The target was a NUDIX hydrolase from Streptomyces.

Target sequence: MPRAQWVRTQPQTLLASCVLVLDRQDRVLLLRYGPGNPSSGSWWLPGGMLDHGEDPWAAARREMLEETGIEIGPEPVLLGIGHRGDVLGTGPVLDCLFHAGTLTEGVRVRLSEEHDRHGLFSLDELDGLRLTARRATLTALHAAARERSVVYLREGLPL

Starting minibinder sequence: DAVEEVLAAPDAADRLRAYDQRDDRRDPMSSAELVEMSLLAYFLVARKDGQVNAEDMRRHLARVRAMPPEEIKRTIKRLLLQLSQ

The two are predicted to dock like this:
């Protein structure tokens, strides 16, 4: 069997990247989905699906720039890998989660059309927000960034 | 209409999965198929979040029908990400 044909018989998963950005007070940058989006009013990290030919860090940098106007890098800092086995019957997703460093004073966010607000939130402030996914995911990533460690997430929960 | 058909479909997730698994190189999706795929994805995200609304789905449908195919593909990718969140 030719290698290209054999590769198609192997497990397949979608790939996504997300970015944790903190300020000097260790608050987390979140974006709110805007009107017209089915998750309108909910908040989550910057990120998106990989394009063809990208590695996960390249996708993280592209999505961060598109969604916030902020350039990050050049060096990746991995915070974690997340796996969701079957998303509503549509198959698995593997997330690559990166720390993009600390925002400096005066950096401005310029949102894309997908989001209508942004904010910097402490972990205590998350209870006042409607989140797109699990609060425990944000807590685990925040801890990993502070500890300079890497977390494995199963179904959004740290192992 | 297309929205009511999707709202009544018990197999929406299976239909979305079938589109997602299609070999686009050999059998590329038409604009009509991309529109349907986007509506299925929209519905499933809305259902996950407890926010299903037929009028919102109609506005989405009207919006994507006016898009070129590449823009519909980007919309679908965003919705697939939201399903995974």
């Amino acid at each position: 069997m030719p290698r290209a044909q054999w590769v198609r018989t192997q497990p397949q998963t979608l790939l996504a990247s997300c970015v944790l950005v903190l300020d000097r007070q260790d608050r987390v940058l979140l974006l709110r989905y805007g009107p017209g989006n089915p998750s309108s009013g909910s908040w989550w990290l910057p990120g998106g699906m990989l394009d063809h030919g990208e590695d996960p860090w390249a996708a993280a940098r592209r999505e961060m720039l598109e969604e916030t106007g902020i350039e990050i890098g050049p060096e990746p800092v991995l915070l974690g890998i997340g796996h969701r086995g079957d998303v509503l019957g549509t198959g698995p997703v593997l997330d690559c989660l990166f720390h993009a460093g600390t925002l400096t004073e005066g950096v401005r966010v310029r949102l894309s059309e997908e989001h209508d607000r942004h904010g910097l939130f402490s972990l205590d402030e998350l209870d006042g927000l409607r989140l797109t996914a699990r609060r425990a995911t944000l807590t685990a990533l925040h801890a990993a960034a502070r500890e300079r460690s890497v977390v494995y997430l199963r179904e959004g929960l740290p192992l | 209409d297309a929205v009511e058909e999707v709202l009544a479909a018990p197999d929406a997730a299976d239909r979305l999965r079938a589109y997602d698994q299609r070999d686009d190189r050999r059998d590329p999706m038409s604009s009509a198929e991309l529109v349907e795929m986007s509506l299925l994805a929209y519905f499933l995200v809305a259902r996950k979040d407890g926010q299903v609304n037929a009028e919102d789905m109609r506005r989405h449908l009207a919006r994507v029908r006016a898009m070129p195919p590449e823009e519909i593909k980007r919309t679908i990718k965003r919705l697939l990400l939201q399903l995974s969140q």

Nothing here was measured: the structures and the binding outcomes alike are computed predictions.

The first mutant, Q85V, seemed to hurt predicted binding badly. Gln85, at the binder's C-terminus, had rested against the target's Thr132, and with valine there the binder could no longer be placed reliably. Perhaps a short, branched, nonpolar side chain lacked the reach or polarity this spot needed.

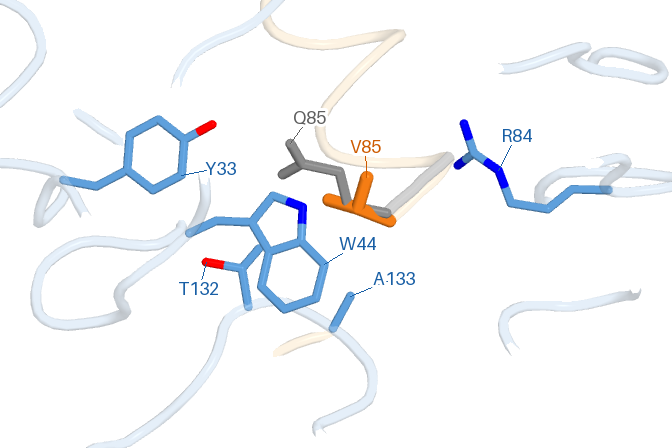
Q85V, with the old side chain in gray, the new one in orange, and target residues including Trp44, Arg84 and Thr132 in blue. Only one of the repeated predictions is pictured each time, with dashes for its possible hydrogen bonds; the text goes by what most predictions agree on, which may be fewer bonds.

Y42F, in the binder's third helix, disfavored binding in the prediction. Tyr42 had lain against the target's Pro38 and hydrogen-bonded to the backbone of Gly36 in the same loop. Phenylalanine kept the packing but, lacking the hydroxyl, lost the bond. That was the likely cost, although the binder's Arg78 and Gln85 also rearranged their contacts.

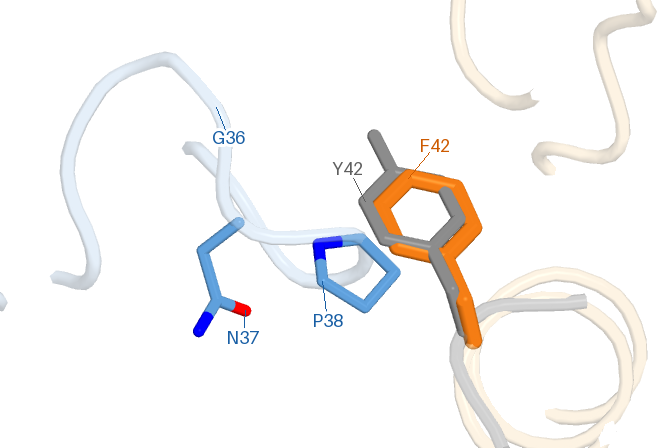
Y42F beside the target's Gly36, Asn37 and Pro38.

For D49A, further along that helix, the computed verdict was neutral, and the starting design remained the incumbent. Alanine gave up a hydrogen bond to the target's Ser39 and only grazed the loop, while the binder's Gln51 picked up a bond to the backbone of target Pro38. Either the aspartate's bond was worth little or the new one made up for it.

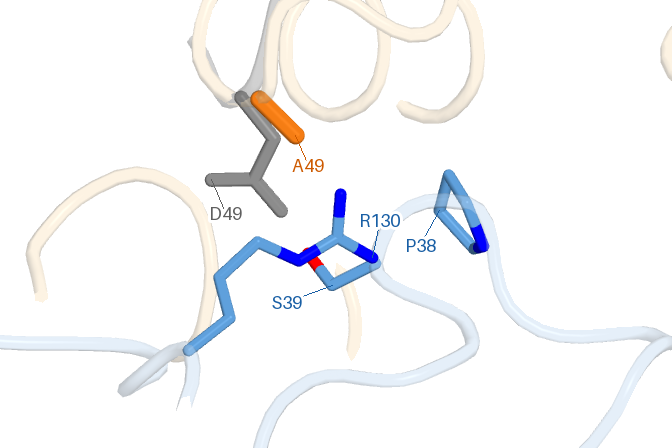
D49A with the target's Pro38, Ser39 and Arg130.

As a result of R78M, in the fifth helix, predicted affinity decreased. Arg78 had formed salt bridges with the target's Glu63 and Glu67, and hydrogen bonds to its Tyr33 and Gly47 backbone. Methionine simply leaned on the target's Glu114, and several distant contacts shifted. A neutral side chain was probably a poor partner for so acidic a patch.

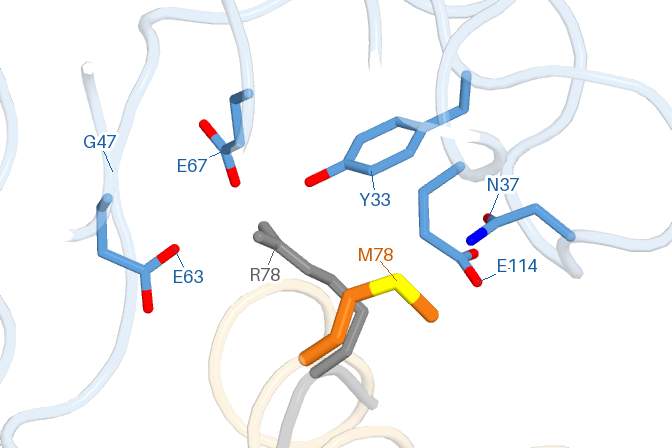
R78M among the target's Tyr33, Gly47, Glu63, Glu67 and Glu114.

The Q51I mutant had lower modelled affinity than the incumbent. Gln51, in the loop after the third helix, had only brushed the target's Pro38 and Arg130, and isoleucine made no lasting contact. The binder's Glu71 also came near the target's Glu113, which may have added some repulsion.

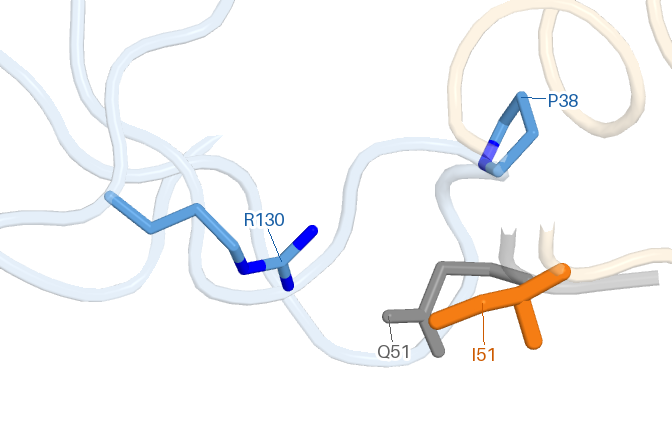
Q51I with the target's Pro38 and Arg130.

R63L, in the fourth helix, appeared to weaken predicted binding. Arg63 had donated a hydrogen bond to the backbone of the target's Gly36, whereas leucine, shorter and nonpolar, lost touch with the target. As with Y42F, removing a bond to that glycine went with a worse result, suggesting that its backbone was a useful anchor.

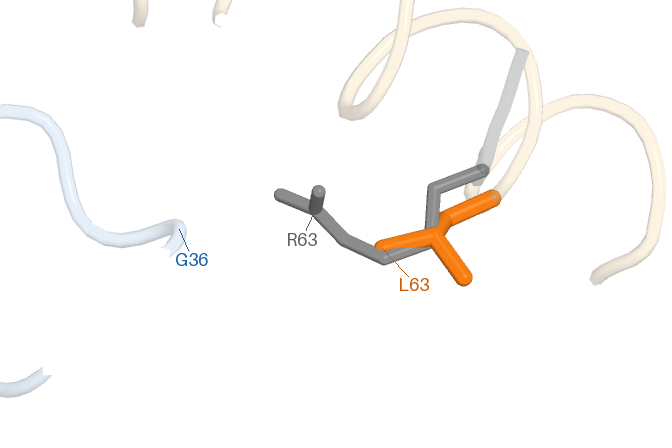
R63L with the target's Gly36.

S84D, at the end of the fifth helix, strongly disfavored modelled binding. The binder's Ser84 had hydrogen-bonded to the target's Arg84 through both side chain and backbone, and the mutant gave no trustworthy arrangement of the complex. An acid beside an arginine might have looked attractive, but the larger, charged group may not have fitted where the small hydroxyl did.

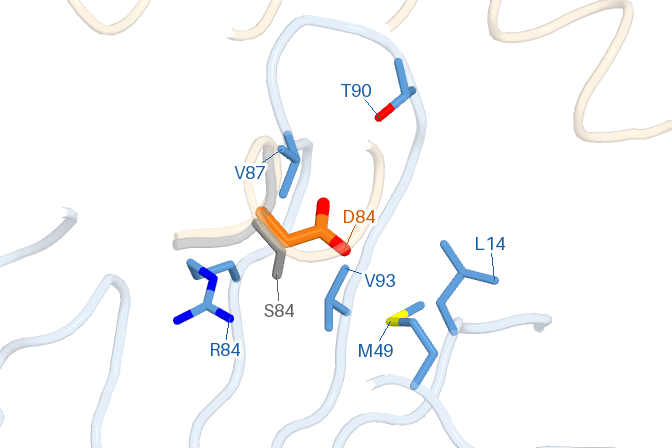
S84D laid onto the earlier design's pose, with the target's Leu14, Arg84, Val87 and Val93.

For Q51D, the predicted verdict was a loss. Aspartate gave up glutamine's light touch on the target's Pro38 and Arg130 and formed no salt bridge with that arginine. Both replacements at this position were shorter than glutamine, so reach may have mattered, though such faint contacts explained little.

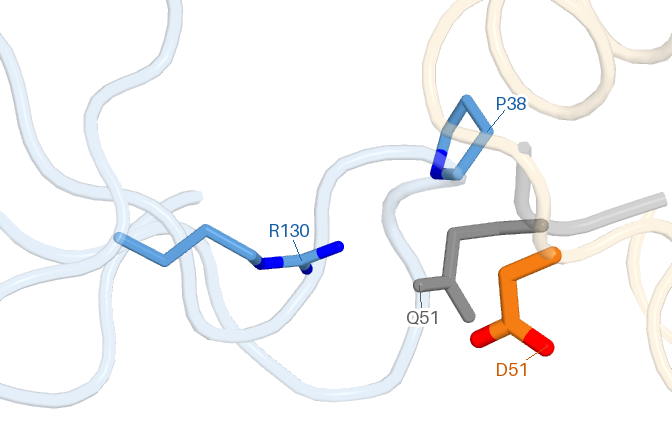
Q51D with the target's Pro38 and Arg130.

With Y42V, expected affinity fell sharply, and the binder found no convincing position on the target. Phenylalanine had at least preserved the ring against the target's Pro38. Valine removed both the ring and the hydroxyl that reached Gly36, which plausibly accounted for the heavier penalty.

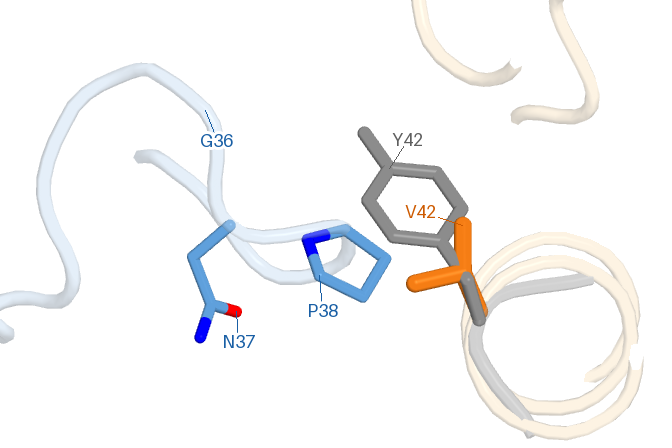
Y42V laid onto the earlier design's pose, beside the target's Gly36, Asn37 and Pro38.

The R78H mutant fell far below the incumbent in predicted affinity. Where arginine had bridged to the target's Glu63 and Glu67, histidine left no dependable complex to inspect. Being shorter and mostly uncharged at neutral pH, it presumably shared methionine's inability to complement those acids.

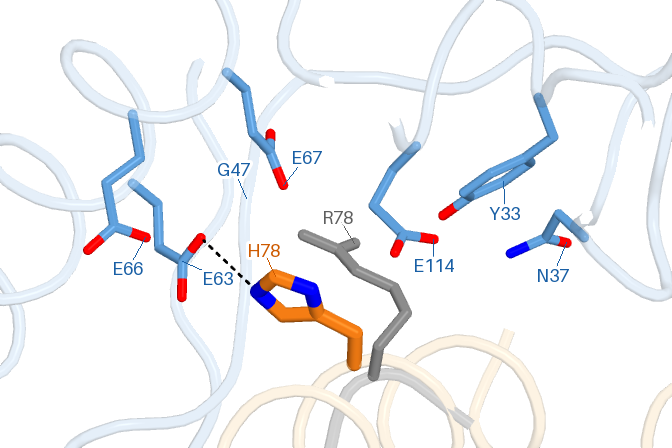
R78H among the target's Tyr33, Glu63, Glu66, Glu67 and Glu114.

D49M seemed to help predicted binding greatly, and this mutant became the incumbent. In place of aspartate's hydrogen bond to the target's Ser39, the binder's new methionine packed against Ser39 and Thr132, while its backbone bonded to target Arg130. The binder's Gln51 and Gln85 gained hydrogen bonds too. Since alanine had been neutral here, the benefit probably came from a long nonpolar side chain filling space, rather than from removing the charge.

Meanwhile, the binder's Arg78 let go of the target's Tyr33, Gly47 and Glu63. It had done the same in Y42F, D49A and R63L, so those particular contacts were a poor guide to the outcome.

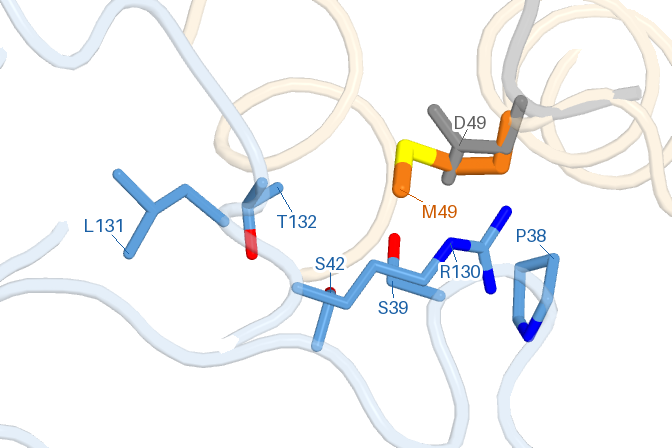
D49M with the target's Pro38, Ser39, Arg130 and Thr132.

Y42I, made on top of D49M, weighed heavily against binding in the prediction. Tyrosine's hold on the target's Gly36 and Pro38 gave way to a complex too uncertain to interpret. Isoleucine thus echoed valine: a branched hydrophobic group was apparently no substitute for a flat ring against proline.

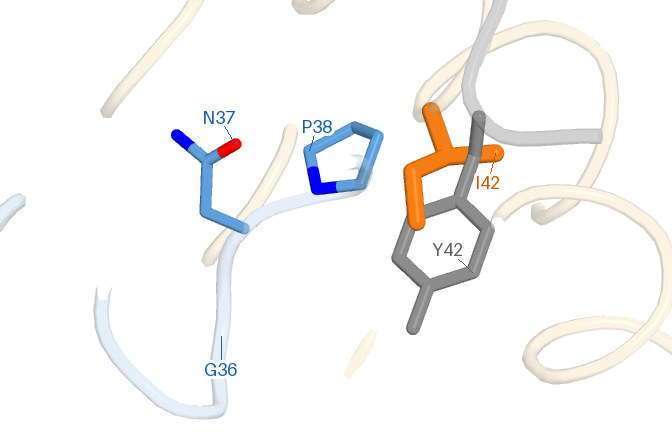
Y42I beside the target's Gly36, Asn37 and Pro38.

The computed verdict on D24I was a draw, and the mutation was not kept. In this binder loop after the second helix, neither aspartate nor isoleucine steadily touched the target, which probably explained why so large a chemical change mattered so little.

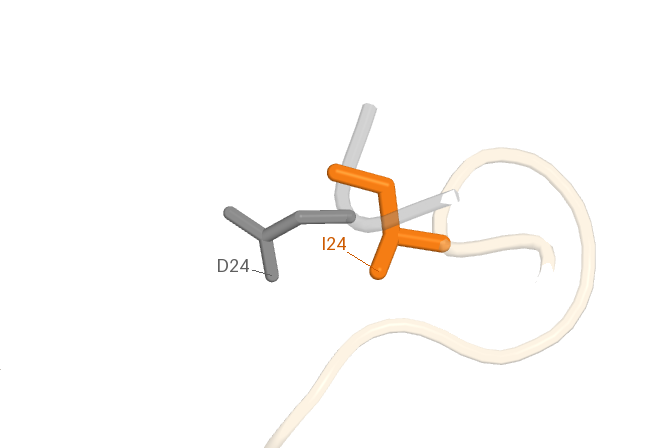
D24I, with the old binder laid onto the new pose and no target residue close enough to draw.

As a result of D20T, in the second helix, predicted affinity increased, and the mutation joined D49M in the incumbent. Both residues only skimmed the target's Leu14 and Thr90, so direct contacts did not explain the gain. The effect may have been indirect: the binder's Arg17 traded a hydrogen bond to the target's Gly89 backbone for a salt bridge with Asp86 and packing on Gly91, while binder Arg25 settled against target His52.

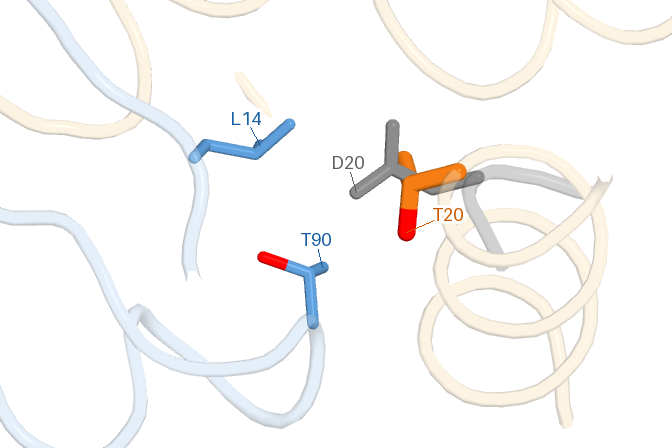
D20T near the target's Leu14 and Thr90.

The L81F mutant, altered in the fifth helix, exceeded the incumbent in modelled affinity and took its place. Leucine had covered the target's Gly47, Gly48 and Met49. Phenylalanine kept those contacts and extended to Ala16, Cys18 and Trp44, suggesting that the broader ring better filled this largely nonpolar surface of strands. Nearby, the binder's Gln85 left the target's Thr132 and hydrogen-bonded to its Trp44, Arg84 and Asp95, which may also have helped.

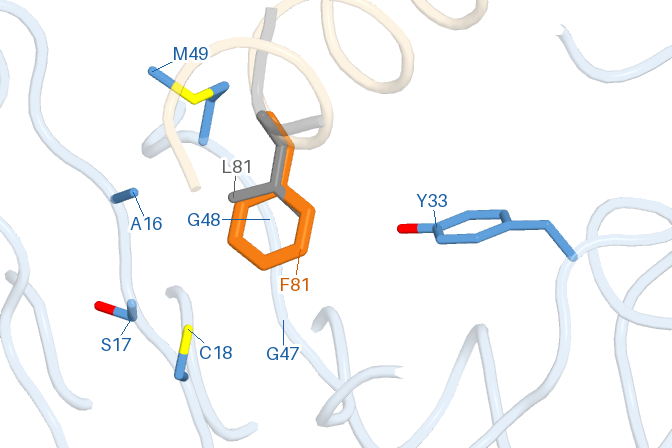
L81F with the target's Ala16, Cys18, Gly47, Gly48 and Met49.

L80I, one residue earlier in that helix, seemed not to matter for predicted binding, so the incumbent kept its leucine. Both isomers lay against the target's Met49, a contact that apparently tolerated either shape.

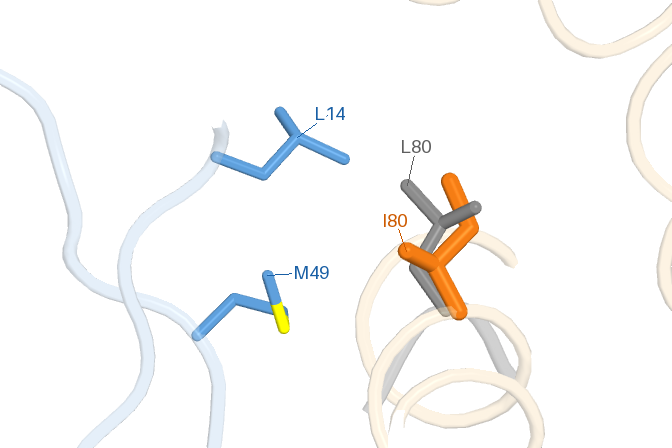
L80I with the target's Leu14 and Met49.

The best design overall therefore carried D49M, D20T and L81F, and it was predicted to bind far better than the start.

Final sequence: DAVEEVLAAPDAADRLRAYTQRDDRRDPMSSAELVEMSLLAYFLVARKMGQVNAEDMRRHLARVRAMPPEEIKRTIKRLLFQLSQ

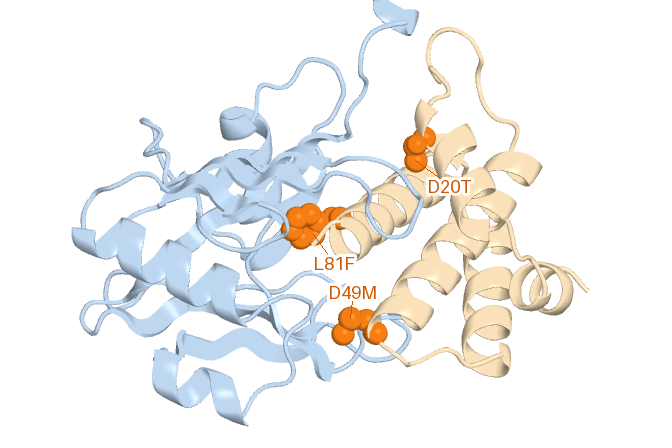
The whole final complex, with the target in pale blue, the binder in pale orange, and side chains that differ from the start as orange spheres.

So what did this target want from a binder? The predictions favored generous nonpolar packing at two binder positions: a long, flexible methionine at 49, against the target's Ser39 and Thr132, and an aromatic ring at 81, on the strands around its Gly47 and Gly48. They favored holding the target's Gly36 to Pro38 loop with both the ring and hydroxyl of Tyr42, supported by the long hydrogen-bond donor Arg63. They also favored a long, positive side chain at 78, where arginine ended up paired with the target's Glu114.

Elsewhere on the binder, the preference was for neutral polar residues: a small serine at 84, glutamines at 51 and 85, and threonine over aspartate at 20. Positions 24 and 80 were indifferent to the isoleucine tried at each. The predictions argued most strongly against branched aliphatic residues at 42, histidine at 78, aspartate at 84 and valine at 85. Added hydrophobicity was favored where it brought new packing, and generally disfavored where it merely removed a hydrogen bond or salt bridge.